Fitting a nanobody to a charged helical surface

How do you bind a surface where lysines and carboxylates sit right beside leucines and a methionine? The charges need partners or water, while the hydrocarbon between them favors a nonpolar cover. That was the problem posed by a mostly helical site on an Acinetobacter protein containing a lysozyme inhibitor LprI-like N-terminal domain.

The target sequence was: MHFLSAIILTVGSLSAMAVNAQSGGSQAYNQCLNTSYGQNKIIITCIDKELKIQEKLLKKYYKSNLENNASHQKNLEQQHQLWLNRMKQQCHFGVTSSFIEIKQKKCLLEMTKERVYYYEMKQIGYK

The starting nanobody was: QVQLVESGGGLVQAEGSLRLSCLVSGDISDSSDIGWYRQAPGKQREFVARIIMGFFIDYADSVRGRFTISKDNSKKTLYLQMGSLQPEDTAVYYCRLRDDGEYWGQGTQVTVSS

Structure prediction before any mutation:
């Protein structure tokens, strides 16, 4: 009993935490998906929660980039608008089912996460 | 909890217009998935229009070009401007908010006479 518990705690727990440690939102998102049992309504809820987190980060890092780069604000605003337009074009689906809703929201989630990363890297001094 | 209250439904002649409102007791910030659904008698509830993240707007093909969804965050209100109404648009229209859960209003009846 003690040997099995110790082994499980050291190997399983660390591996699970390492897989999900990239961001708090991603960890909660993966846990939500793991408890969905493939139910589309629950999967959509998981995506919605993660979208909300990523959208808050997007606004935070976009605002920070505007404030830290006053001399380039017009260019940053134009690039942000171009990104919004790309999202509208790439993620436009005629939603007719929960499966298509999941596809659309995953499209939105992935594009938002990529843009959050882009703004986060610019904030810390990378190009 | 979040509460949603629809209003603006009624009887209108074909080719007419109506504007529906949905008052939200909570914040309808840019992070919300908020939209309109409708249910005709004997049919399943169907998607009409929604706004995701405050800027991504999607419409059902059957209403594209005739309906316009919008929101006013300061008034905590979602709108649906319905134009070129047809008898097939007759339904109970529901406001839906998805945030940390799914919330529905009580619905408002829209009846389009021929």
């Amino acid at each position: 009993m003690h040997f099995l518990s110790a082994i499980i705690l050291t190997v399983g727990s660390l591996s699970a935490m390492a897989v999900n440690a990239q961001s708090g939102g991603s960890q909660a998102y993966n846990q939500c998906l793991n408890t969905s049992y493939g139910q589309n309504k629950i999967i959509i809820t998981c995506i919605d929660k993660e979208l909300k987190i990523q959208e808050k980060l997007l606004k935070k890092y976009y605002k920070s980039n505007l404030e830290n780069n006053a001399s380039h604000q017009k260019n940053l605003e134009q690039q942000h608008q171009l990104w919004l337009n790309r999202m509208k074009q790439q993620c436009h689906f005629g939603v007719t089912s929960s499966f298509i809703e999941i596809k659309q929201k995953k499209c939105l989630l992935e594009m938002t996460k990529e843009r959050v990363y882009y703004y986060e890297m610019k904030q810390i001094g990378y190009k | 909890q979040v509460q949603l209250v629809e209003s603006g439904g009624g009887l209108v002649q074909a080719e007419g217009s109506l504007r529906l409102s949905c008052l939200v007791s909570g914040d309808i910030s840019d992070s919300s998935d908020i939209g309109w659904y409708r249910q005709a008698p004997g049919k399943q509830r169907e998607f009409v229009a929604r706004i995701i993240m405050g800027f991504f707007i999607d419409y059902a093909d059957s209403v594209r070009g005739r309906f316009t969804i919008s929101k006013d965050n300061s008034k905590k209100t979602l709108y649906l401007q319905m134009g070129s109404l047809q008898p097939e648009d007759t339904a109970v229209y529901y406001c839906r908010l998805r945030d940390d859960g799914e919330y529905w209003g009580q619905g408002t009846q829209v009846t389009v006479s021929s």

Every complex here was modelled, and every outcome is a prediction from those models, not a measurement. Residues are numbered sequentially along each chain, without an antibody numbering scheme. Each round mutated the best nanobody so far, which I will call the baseline.

Round 1, p.Ser31Asp + p.Arg50Leu + p.Phe56Lys, scored far below the starting design. The binder's Arg50 had formed a salt bridge with target Glu101, and its Phe56 had rested against target Lys88, Cys91, Gln104 and Leu108. Losing either could have mattered, but the variant could not be placed reliably.

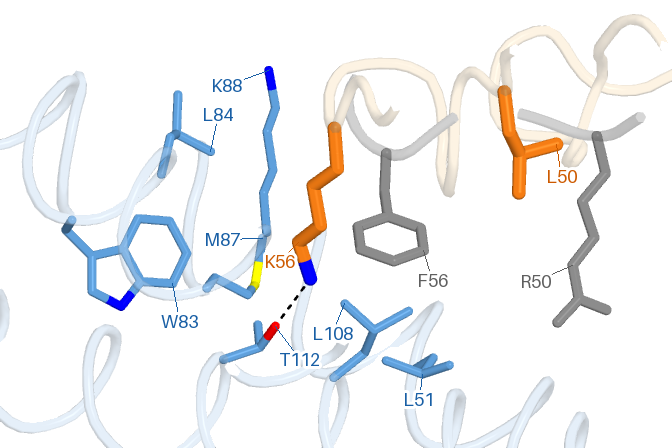
The mutations p.Phe56Lys + p.Arg50Leu, with old side chains in gray, new ones in orange, and target residues including Met87, Lys88 and Leu108 in blue. The close-ups each come from a single predicted structure, whose polar contacts are dashed; the description keeps to bonds found in a majority of the models.

Round 2, p.Ser31Lys + p.Arg50Phe + p.Asp100Glu + p.Glu102Asn, was much less likely to bind, by the model. It removed the charges through which binder Arg50 and Glu102 had paired with target Glu101 and Lys41, respectively. No convincing complex emerged, and the blame could not be divided.

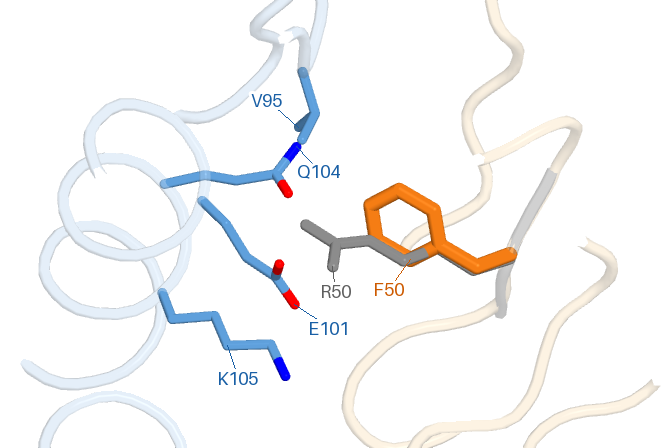
The mutation p.Arg50Phe, overlaid on the baseline pose, with target Glu101, Gln104 and Lys105.

In round 3, p.Asp33Leu + p.Arg96Lys + p.Arg98Tyr + p.Asp99Trp made the modelled interaction far weaker. Binder Asp33, Arg98 and Asp99 had paired with target Lys105, Asp48 and Lys52, respectively. Uncharged replacements could not preserve those salt bridges, which may explain why the binding geometry became uncertain.

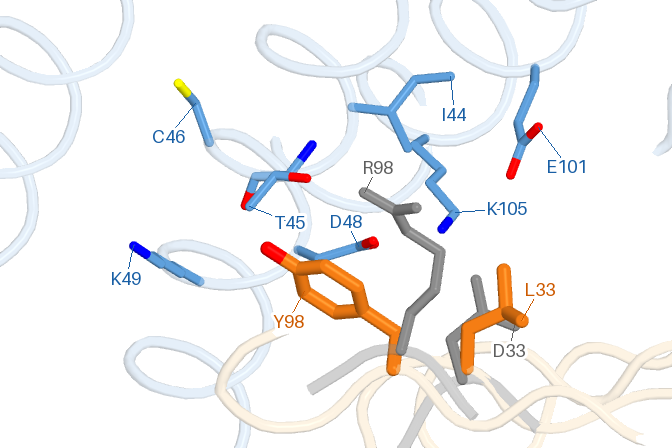
The mutations p.Arg98Tyr + p.Asp33Leu, overlaid on the baseline pose, with target Asp48, Glu101 and Lys105.

Round 4, p.Asp58Asn + p.Asp99Gly + p.Glu102Asp, scored above the baseline and replaced it. The mutated positions actually gave up contacts: a hydrogen bond to target Gln104 and salt bridges to target Lys52 and Lys41. Elsewhere, binder Ser32 gained a hydrogen bond to the backbone of target Asp48, and binder Arg98 replaced Arg96 as a partner of target Glu101. The benefit may have come from this rearrangement, though no single mutation can be credited.

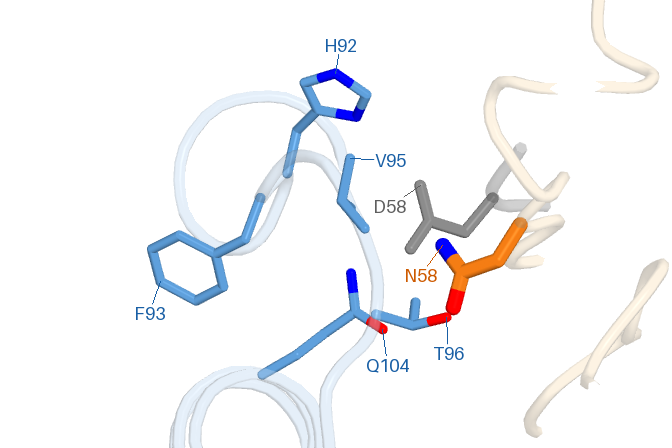
The mutation p.Asp58Asn with target Val95 and Gln104.

Round 5, p.Asp33Tyr + p.Phe55Gly + p.Phe56Gly, was expected to reduce affinity sharply. The CDR2 phenylalanines had covered a target patch including Leu84, Met87, Lys88 and Leu108. Glycines offered no such cover, tyrosine could not keep the salt bridge to target Lys105, and the model found no dependable fit.

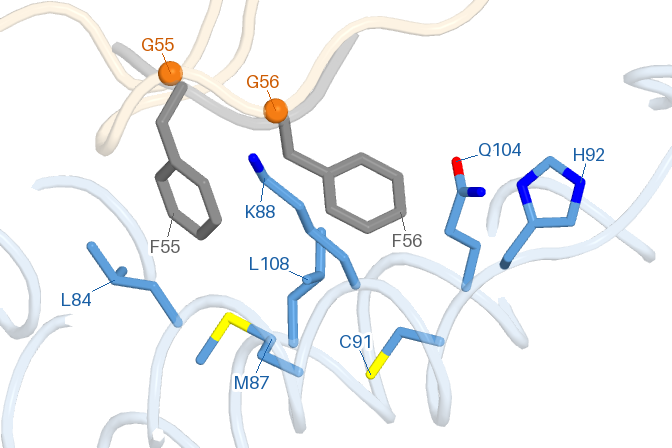
The mutations p.Phe56Gly + p.Phe55Gly, overlaid on the baseline pose, with target Leu84, Met87, Lys88 and Leu108.

In round 6, p.Met53Lys alone scored far below the baseline. The methionine had lain against target Leu51, Glu55 and Thr112. You might expect lysine to welcome that glutamate, but the complex became uncertain. Probably the cost of stripping water from a charge beside leucine outweighed any pairing.

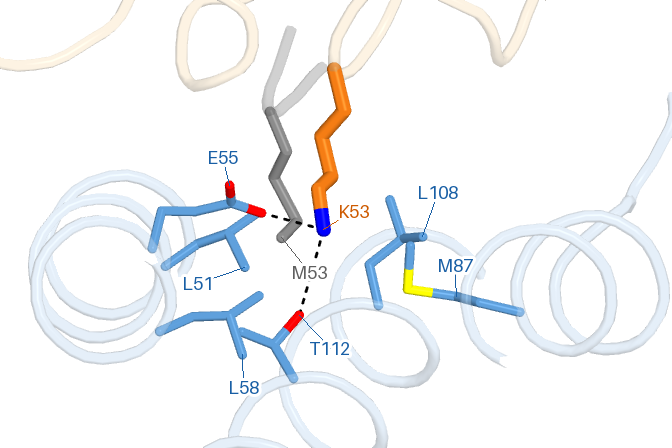
The mutation p.Met53Lys with target Leu51, Glu55 and Thr112.

Round 7, p.Ser32Thr, scored about level with the baseline and was not kept. Threonine retained the hydrogen bond to the backbone of target Asp48 and the contact with Leu51, while trading packing against target Lys52 for Asp48. The extra methyl group brought no evident gain.

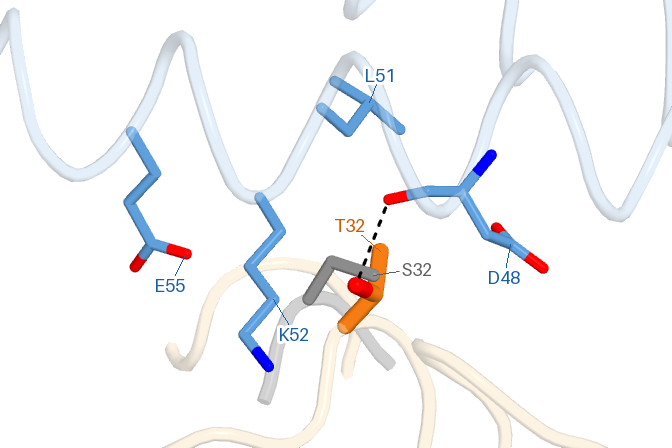
The mutation p.Ser32Thr with target Asp48, Leu51 and Lys52.

Round 8, p.Phe56Glu + p.Arg98Asn + p.Asp100Phe, was expected to hurt badly. A carboxylate replaced the ring beside target Leu108, while the binder lost the charges that paired Arg98 with target Asp48 and Glu101, and Asp100 with target Lys52. Any of these could explain the lack of a credible complex.

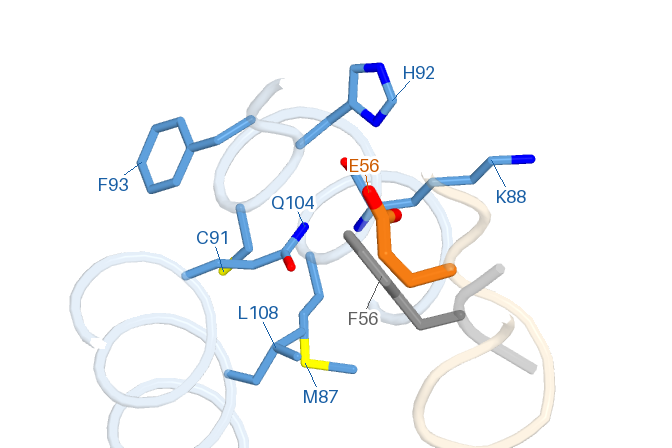
The mutation p.Phe56Glu with target Lys88, Cys91 and Leu108.

With p.Phe56Trp in round 9, the modelled interaction became much weaker. Tryptophan still touched target Lys88, Gln104 and Leu108, but exchanged Cys91 for Met87. That modest shift hardly explains so large a loss, although it suggests that ring size and shape mattered.

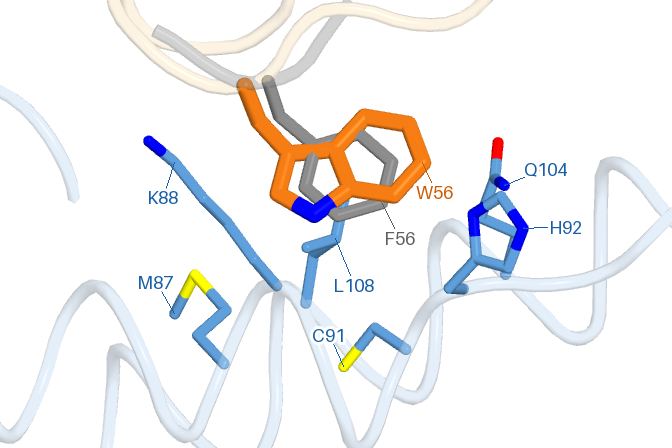
The mutation p.Phe56Trp with target Met87, Lys88, Cys91 and Leu108.

Round 10, p.Ser32Phe, was less likely to bind, by the model. The ring lay against target Asp48, Leu51 and Lys52, but serine's hydrogen bond was gone. Apparently this bulky, flat group did not fit well enough to repay the loss.

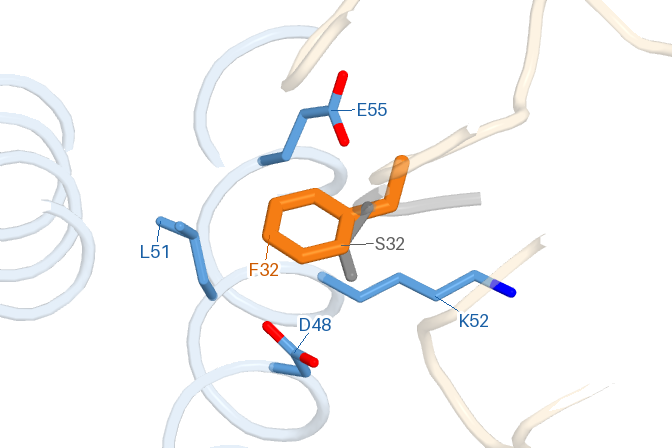
The mutation p.Ser32Phe with target Asp48, Leu51 and Lys52.

Round 11, p.Asp30Gln + p.Met53Lys + p.Arg98His, scored far below the baseline, with no trustworthy placement. Binder Asp30 had touched target Lys52, and a mostly neutral histidine would poorly sustain Arg98's salt bridges. The lysine, however, had already been very damaging alone and may have sufficed.

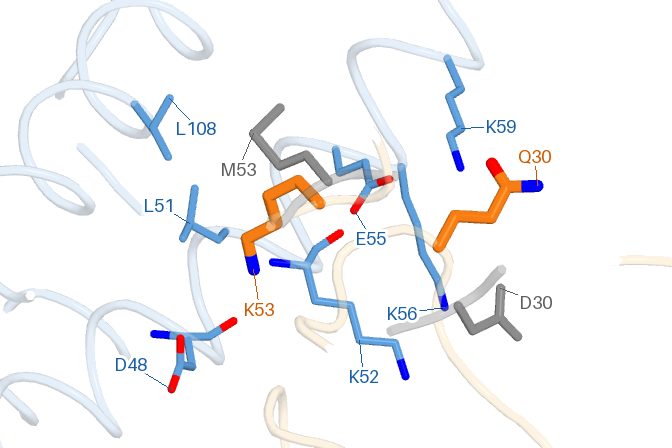
The mutations p.Met53Lys + p.Asp30Gln, overlaid on the baseline pose, with target Leu51, Lys52 and Glu55.

Round 12, p.Ser32Ile, was expected to enhance affinity and was carried forward. Isoleucine also gave up the hydrogen bond, but it nestled against target Asp48, Leu51, Lys52 and Glu55. A branched aliphatic group seemed to suit this helix better than a ring, even though binder Met53 lost touch with target Thr112 and binder Asp100 lost its salt bridge to target Lys52.

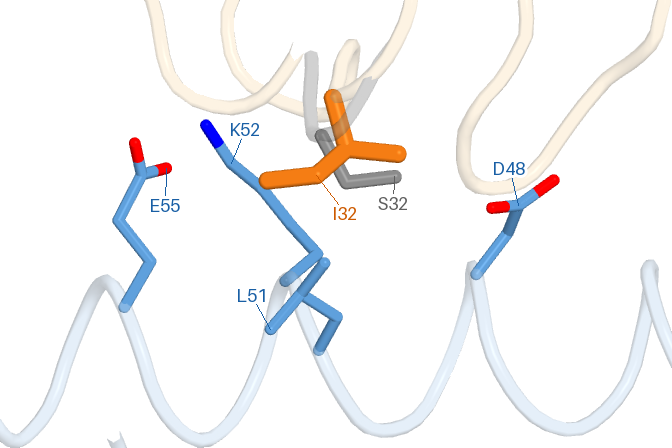
The mutation p.Ser32Ile with target Asp48, Leu51, Lys52 and Glu55.

In round 13, p.Phe55Tyr greatly weakened the modelled interaction. Both rings touched target Leu84, Met87 and Lys88, so those contacts do not explain the result. The hydroxyl may have been costly to bury, and binder Ile52 also lost contact with target Lys105.

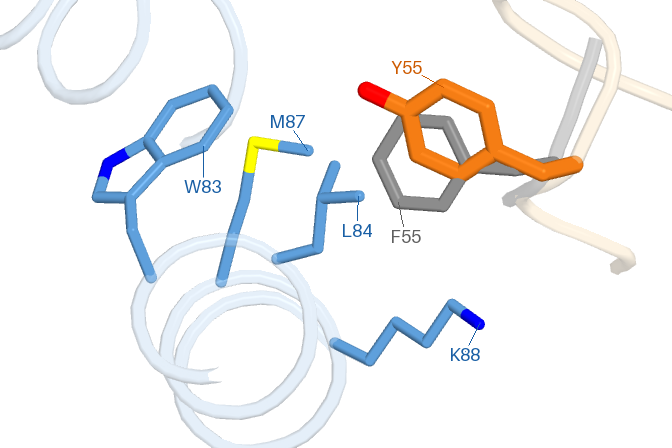
The mutation p.Phe55Tyr with target Leu84, Met87 and Lys88.

Round 14, p.Ile52Glu, was far less likely to bind, by the model. Isoleucine had leaned on target Lys105 and Leu108, and the variant found no reliable orientation. Despite the nearby lysine, this spot appeared to favor hydrocarbon over a countercharge.

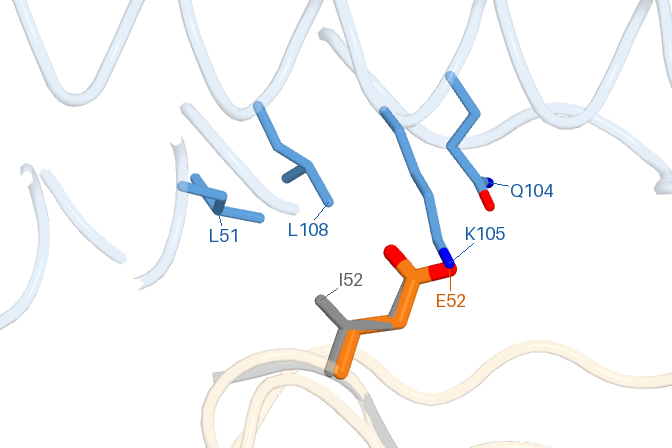
The mutation p.Ile52Glu, overlaid on the baseline pose, with target Lys105 and Leu108.

Round 15, p.Asp30Trp + p.Ser31Ala + p.Ile34Leu + p.Gly54Asp, strengthened the modelled interaction and became the baseline. Where glycine had made no lasting contact, Asp54 formed a salt bridge with target Lys59, despite the like charge of target Glu55 nearby. Trp30 gave up a salt bridge to target Lys56 and only grazed Lys52, Ala31 kept its backbone hydrogen bond to target Lys52, and Leu34 stayed out of steady contact. Binder Met53 also regained target Thr112. The new ion pair plausibly contributed, but it was never tested alone.

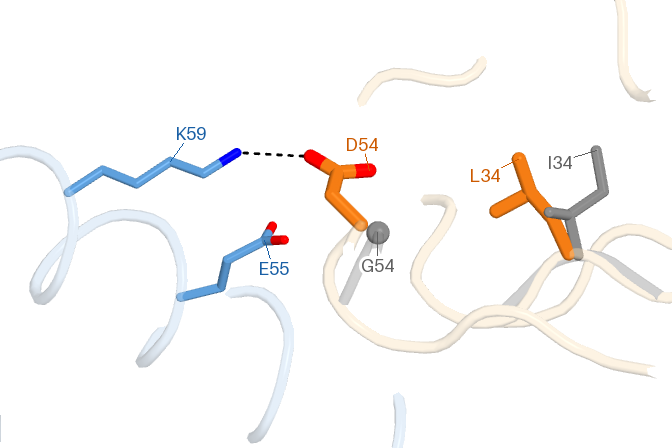
The mutations p.Gly54Asp + p.Ile34Leu with target Glu55 and Lys59.

Round 16, p.Ile32Gly, was expected to reduce affinity greatly. Glycine merely brushed target Glu55, surrendering isoleucine's packing along the helix, and binder Ala31 lost its hydrogen bond to target Lys52. The side chain had probably both filled space and steadied CDR1.

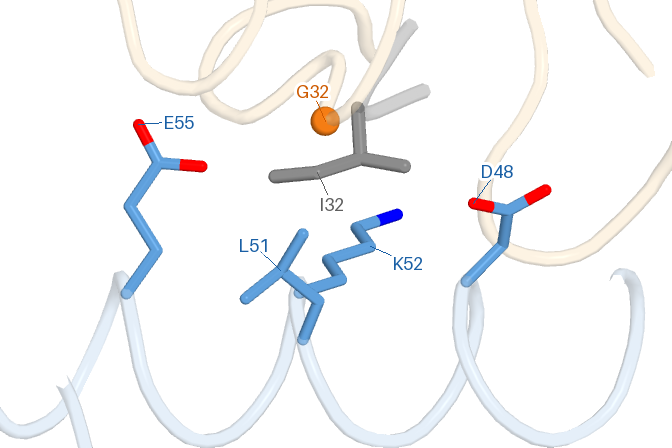
The mutation p.Ile32Gly with target Asp48, Leu51, Lys52 and Glu55.

Round 17 applied p.Met53Lys to the updated baseline and scored far below it. Methionine's contacts with target Leu51, Glu55 and Thr112 again gave way to an uncertain complex, suggesting that the changes around it had made a charge no more welcome.

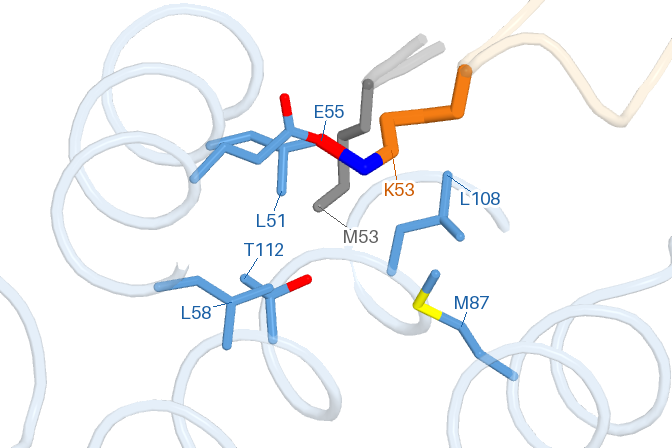
The mutation p.Met53Lys with target Leu51, Glu55 and Thr112.

The best design was therefore the one from round 15, which carried the mutations of rounds 4, 12 and 15. It scored far above the start, and its interface was modelled with confidence.

Its sequence was: QVQLVESGGGLVQAEGSLRLSCLVSGDISWAIDLGWYRQAPGKQREFVARIIMDFFINYADSVRGRFTISKDNSKKTLYLQMGSLQPEDTAVYYCRLRGDGDYWGQGTQVTVSS

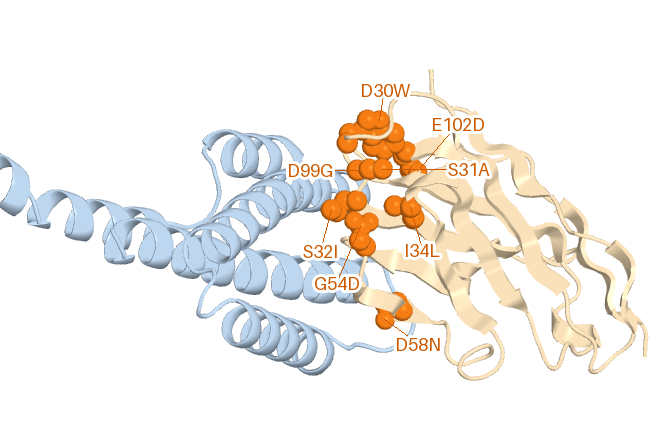
The whole final complex, with the target in pale blue, the binder in pale orange, and side chains that differ from the start as orange spheres.

So what did this target want from a binder? The predictions favored a nonpolar core in CDR2: Ile52 against target Lys105 and Leu108, Met53 against target Leu51 and Thr112, and Phe55 and Phe56 over target Leu84, Met87, Lys88 and Cys91. At binder position 32 in CDR1, they preferred a medium-sized aliphatic side chain to a small alcohol, and either to phenylalanine or glycine.

Around that core, they favored designs with complementary charges: binder Asp33 with target Lys105, Arg50 and Arg98 with target Glu101, Asp54 with target Lys59, and Asp100 with target Lys49. These positions changed only in groups, so their individual worth remained uncertain, and some salt bridges disappeared as designs improved. The clearest things to avoid, by the model, were a charge at binder position 52 or 53, even with an opposite charge nearby, and seemingly mild ring swaps such as tyrosine at 55 or tryptophan at 56.